The target is an Ig-like domain-containing protein from Salmoninae, possibly a single domain of it. The site spans several strands and their adjoining loops, and the binder is a nanobody.

Target sequence: SITISLLVQTTLQAFMTLKSVIATEGGLVTLSCHYNTTDTNAYLYWYKQEANDFPKHILSRFSFGPGDNAAGFKERFNASLNAKTQSVPLTIQRLQLSDSAMYYCALSEKPGVSFCHNYTCVHSFHCVK

Starting nanobody: QVQLQESGGGLVQSGGSLRLSCAASRNDFRFIAMGWYRQAPGNQRELVASILGGISPMYVDSVKGRFTISRDIAENTVYLQMNSLNPEDTAVYYCKGGRTYGPRNEDYWGKGTQVTVSS

Folding the sequences together gives this model.
């Protein structure tokens, strides 16, 4: 148990970067995410959490095949995993005030729900008029 | 099939403390996010606190500074430490787990535990 606890804590602490990002309604924003892994397969996930709301999955991207977008995030949300730069930036177009939220980018050791992910970045995003 | 079970509810005087626990029936069934909701009689169920992974807690304003959410990932358990309780905290508290990947978000709910704060 000690080994498991230390691994989870070290992993989580090593990869948190918080950014505050502002953009204008109707516009477009790209939220950056850089990850670091020696695995040939990368499993990248984006999540959104509005104030006073439960976190939601936006989309997943994989280095070895296509990912998927969650329902409600298929039209205005896209991300492209770039294995050369080890990045998976999230682009949100036709910005709405309701896009204001915390955005989390996470790397996972395996597909699906896992608590071995490292959060590589966190964005506090504010959409203004 | 996984079930969530809350415990730790009860009757407590104003100013007191309670610690709620919620355990999943299987350790091999993991949630990316967990949280606590509450429902007072005649009201809608409302979020109290959530935690994404093991490190990203969020609290509604009415409980900030008084409640702390935490997880034991190895035991697949989420906790809510509730301090400085007052009568408006009286409600049934529900545990929620979310498996949030793929084409839809999947939500799992516990059966609830009663918390009653007397004046």

Residues are numbered sequentially along each chain, not by an antibody scheme. All structures and outcomes here are computed predictions rather than measurements.

At the start, the nanobody's A33, S50 and K96 gather around target F54. CDR1 meets target Y47 and F115, while CDR2 reaches target Q49 and a largely hydrophobic patch of M16, Y104 and Y119. CDR3 runs past target H57 toward the loop holding A71.

The first trial makes the change I32A in CDR1, which in the predictions appears to boost binding. The isoleucine lies against target Y47, F115 and H117, and the alanine keeps Y47 and F115. Losing a contact does not itself explain a gain, though a smaller side chain may let the loop settle more easily among these rings. I32A joins the baseline.

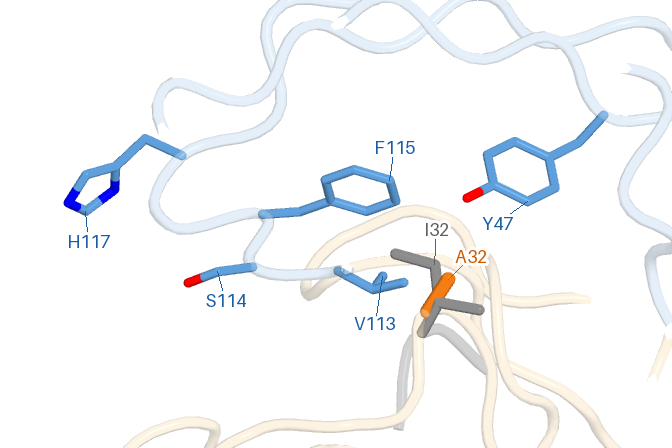
I32A is shown with target Y47, F115 and H117, with the old side chain gray, the new one orange and target residues blue. In every panel, a dashed line is a polar contact in that particular model; a bond that most other predictions lack is treated as absent in the text.

With G53D in CDR2 and G98N in CDR3, the binder is predicted to rank far below the baseline. The glycines only graze target F115 and F54, respectively, and the variant cannot be placed reliably on the target. Either position may need glycine's small size or backbone freedom, but the trial does not separate them.

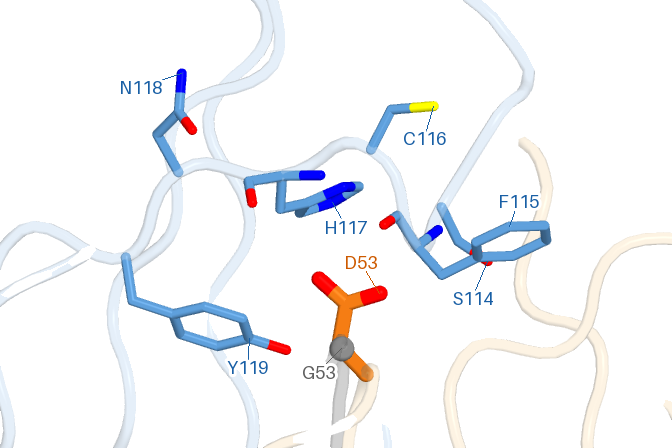
G53D is shown beside the target stretch from S114 to Y119.

Pairing S50G in CDR2 with T100R in CDR3 is computed to reduce affinity sharply. Binder S50 hydrogen-bonds to target Q49 and rests against F54, while binder T100 lightly touches target Y45, Y47, H57 and V113. No dependable pose emerges. Glycine removes the bonding hydroxyl and arginine adds bulk and charge, so either could be responsible.

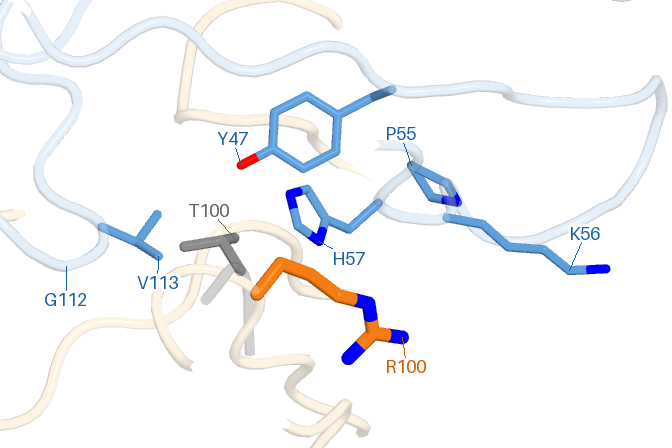
T100R is overlaid on the baseline pose, near target Y47, K56, H57 and V113.

In the modelled complex, P103G in CDR3 appears to be neutral for binding. The proline's backbone hydrogen bond with target A71 gives way to glancing contact with D68, A70 and A71. The pose shifts, and binder N105 stops packing against target K56 and H57. The contacts do not show why these losses cost so little. The change is not kept.

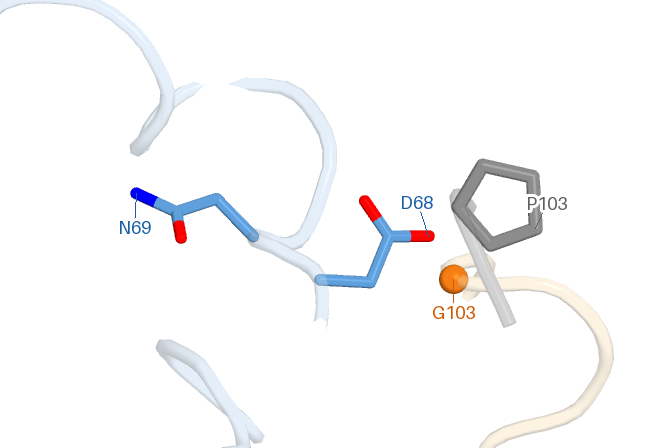
P103G is shown with target D68 and N69.

With M58S in CDR2, the binder is expected to rank alongside the baseline. Here the methionine only brushes target Q49, N52 and D53, and serine still brushes Q49 in a shifted pose. The long side chain seems to contribute little. The baseline still carries I32A alone.

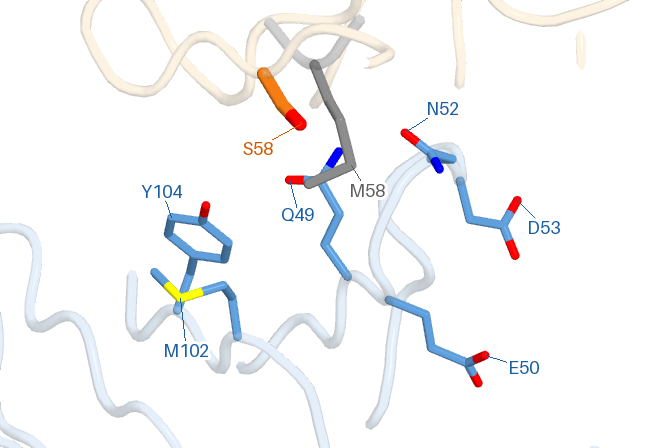
M58S is shown with target Q49, E50, N52 and D53.

The variant combining F29L in CDR1 with G98S in CDR3 has lower predicted affinity. Binder position 29 loses a faint contact with target S114, while the new serine presses on target F54, which glycine only skims. As the pose moves, binder Y37 meets target F54 and binder P103 meets target D68, but CDR3 loses its hydrogen bonds to the backbones of target A71 and H57. Those bonds may be worth more than the added packing, and both changes are dropped.

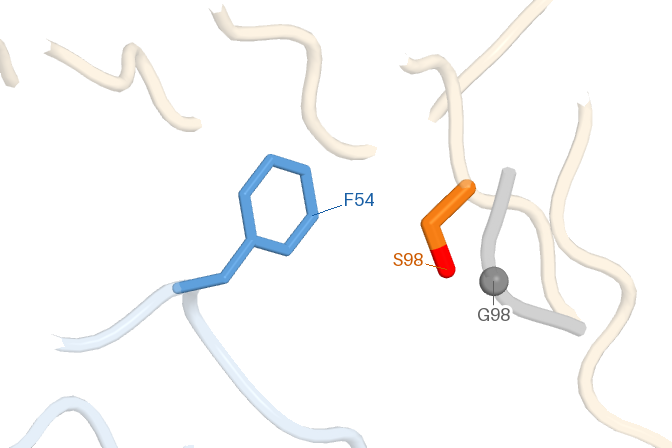
G98S is shown beside target F54.

By prediction, L52I in CDR2 together with N105R in CDR3 appears to compromise binding severely. Isoleucine keeps the leucine's contacts with target P55 and Y104 but loses Y47. Arginine forms a salt bridge with target D68, giving up the asparagine's packing on target K56 and H57 and its bond to the H57 backbone. In the shifted pose, binder R30 gains target F115, but binder P103 loses its bond to target A71. The new contacts apparently cannot replace the old, though neither change is isolated.

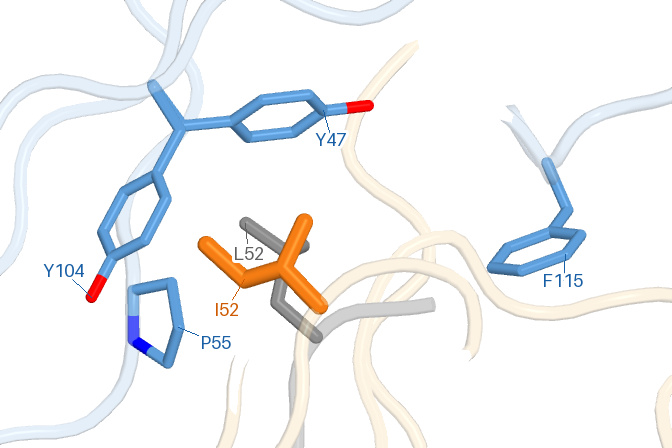
L52I is shown among target Y47, P55, Y104 and F115.

With G35L in CDR1, the binder's computed rank falls far below the baseline. The glycine sits just within reach of target F54, and the leucine variant has no trustworthy pose. A likely reason is that leucine fills space the target's phenyl ring needs.

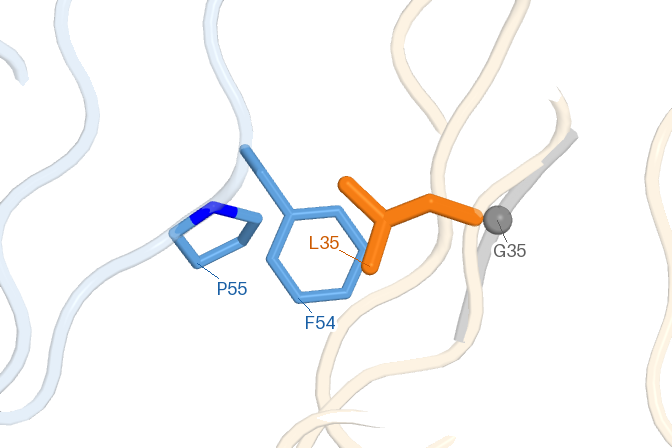
G35L is overlaid on the baseline pose, next to target F54 and P55.

The combination of R30K in CDR1 and S56L in CDR2 is predicted to enhance affinity. Binder position 30 stays peripheral, trading a light touch on target V113 for others on S114 and F115. At binder position 56, serine scarcely reaches target M16 and Y104, whereas leucine nestles against both and against Y119. Covering this hydrophobic patch is a plausible source of the gain, although neither change is tested alone. Both enter the baseline.

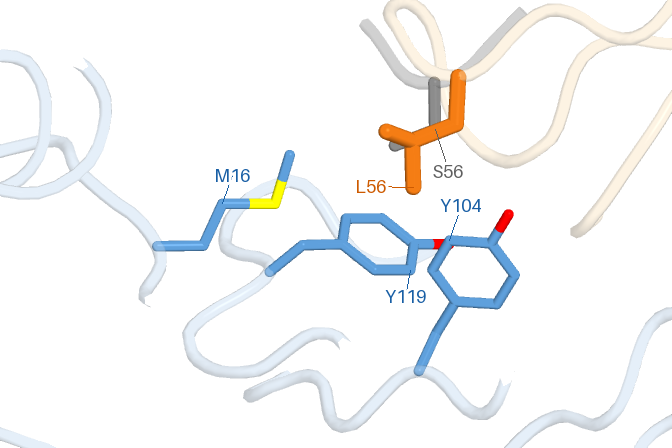
S56L is shown with target M16, Y104 and Y119.

As modelled, P103G with R104E in CDR3 appears to boost binding. Glycine again gives up the backbone bond to target A71. Where the arginine has no stable contact, however, glutamate lies against target A70 and A71, hydrogen-bonds to the A71 backbone and forms a salt bridge with K74. Binder Y37 also gains contact with target F54. Since P103G alone is neutral on an earlier baseline, the glutamate probably drives the gain, perhaps helped by a more flexible neighbour. Both changes are carried forward.

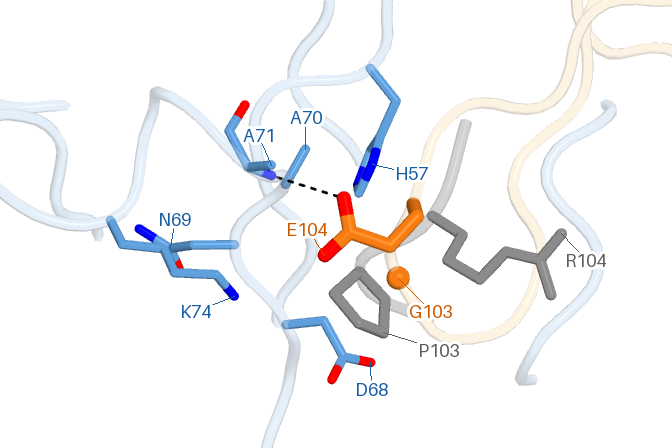
P103G and R104E are shown with target H57, D68, A70, A71 and K74.

With I55E in CDR2 and T100V in CDR3, the binder is predicted to rank level with the baseline. The isoleucine has no consistent partner by this stage, and glutamate finds a hydrogen bond to target Q13. Valine, similar in shape to threonine, stays against target H57, but the backbone bond to target S114 is lost. The effects may cancel or both be small, and neither change is kept.

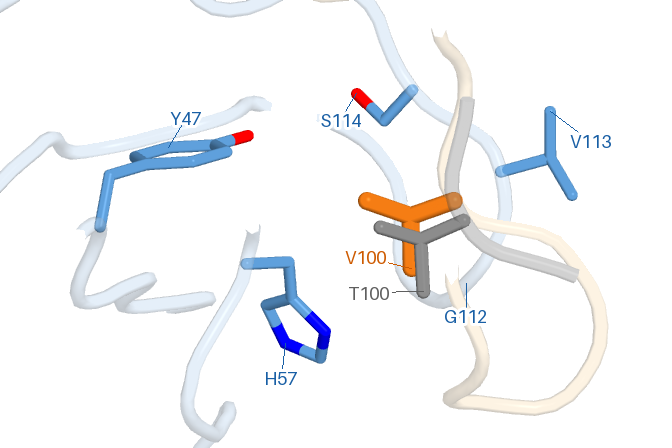
T100V is shown with target Y47, H57 and S114.

The variant with M58S in CDR2 and N105W in CDR3 has much lower modelled affinity. Serine loosens the contact with target Q49. Tryptophan lies against target F54 and H57 but lacks the asparagine's K56 contact and its bond to the H57 backbone. The pose shifts: binder T100 gains a hydrogen bond to target H57, while packing on target S114, F115 and A70 is lost. Because M58S alone is neutral earlier, the bulky tryptophan is the likelier cause.

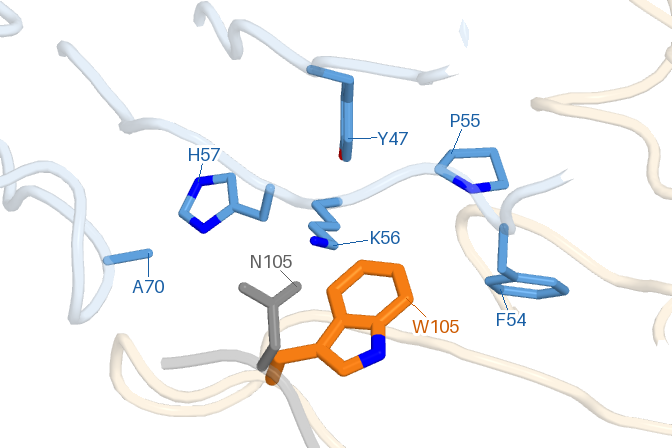
N105W is shown with target F54, P55, K56 and H57.

In the predictions, F31W in CDR1 plus M58P in CDR2 appears to weaken binding greatly. Tryptophan, like phenylalanine, only grazes the target's F115 loop, and proline loses the methionine's contact with target Q49. The pose moves, taking binder L56 off target Y104 and Y119 and binder A32 off target S114. Since serine is tolerated at binder position 58, proline may be distorting the backbone, but the larger ring at 31 could also contribute.

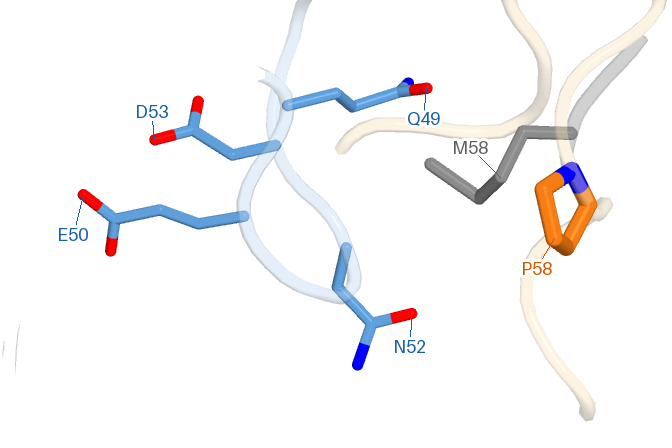
M58P is shown with target Q49, E50, N52 and D53.

With F31I in CDR1 and L52E in CDR2, the binder is expected to rank far beneath the baseline. Binder F31 makes only marginal contact with target F115, whereas binder L52 is surrounded by target Y47, P55, Y104 and Y119. The variant yields no reliable pose. Burying a charge among those rings would be costly, which suggests L52E without clearing F31I.

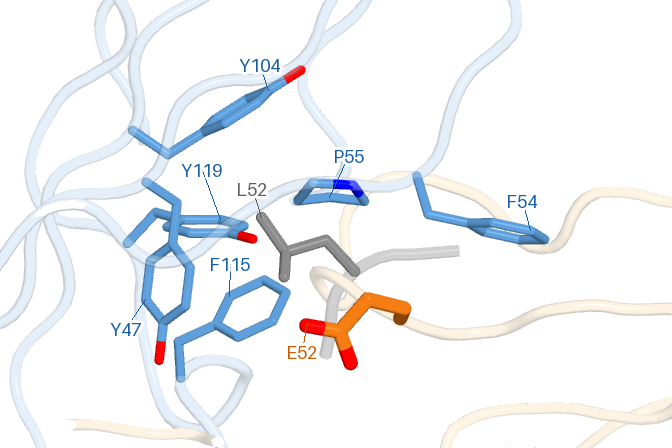
L52E is shown among target Y47, P55, Y104 and Y119.

S50D in CDR2 is computed to be a strongly affinity-reducing change. Serine bonds to target Q49 while tucked against F54, and the aspartate variant cannot be positioned with confidence. A larger, charged group that cannot donate the same hydrogen bond probably suits this spot poorly. Together with the trial containing S50G, this suggests that the small hydroxyl matters.

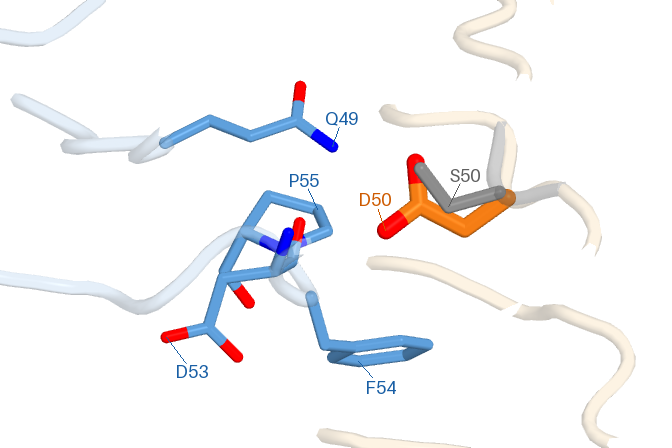
S50D is overlaid on the baseline pose, with target Q49, D53, F54 and P55.

The best design carries R30K, I32A, S56L, P103G and R104E. It is predicted to bind far better than the starting nanobody, and its interface is modelled with confidence.

Final sequence: QVQLQESGGGLVQSGGSLRLSCAASRNDFKFAAMGWYRQAPGNQRELVASILGGILPMYVDSVKGRFTISRDIAENTVYLQMNSLNPEDTAVYYCKGGRTYGGENEDYWGKGTQVTVSS

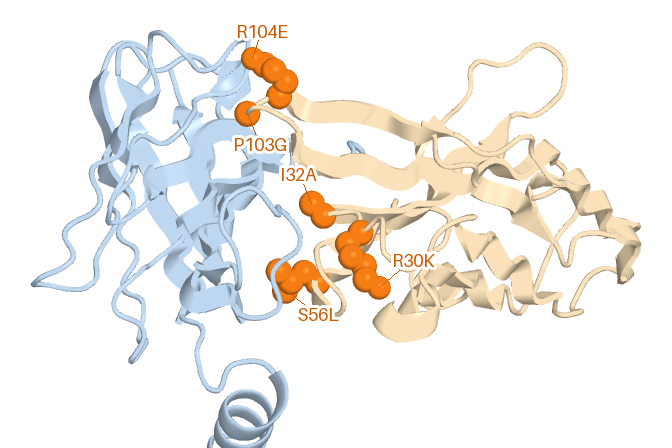
The whole final complex is shown with the target pale blue, the binder pale orange and side chains that differ from the start as orange spheres.

The predictions favor a binder that surrounds target F54 without crowding it. Binder A33, Y37, L47, S50 and K96 line the ring, with glycine at 35 apparently leaving room and serine at 50 bonding to target Q49. Next to this, leucines at binder positions 52 and 56 cover the hydrophobic surface of target M16, Y47, P55, Y104 and Y119, and a small residue suits binder position 32. In CDR3, the preference is for glutamate at 104, facing target K74 and the A71 backbone, and asparagine at 105, bonding to the backbone of target H57.

Binder positions 55, 58, 100 and 103 show some latitude. The clearest things to avoid are bulk at binder position 35 and a negative charge at 50. Paired changes also argue, less directly, against charge at 52, proline at 58, large side chains at 105, and replacing F31 or the glycines at 53 and 98.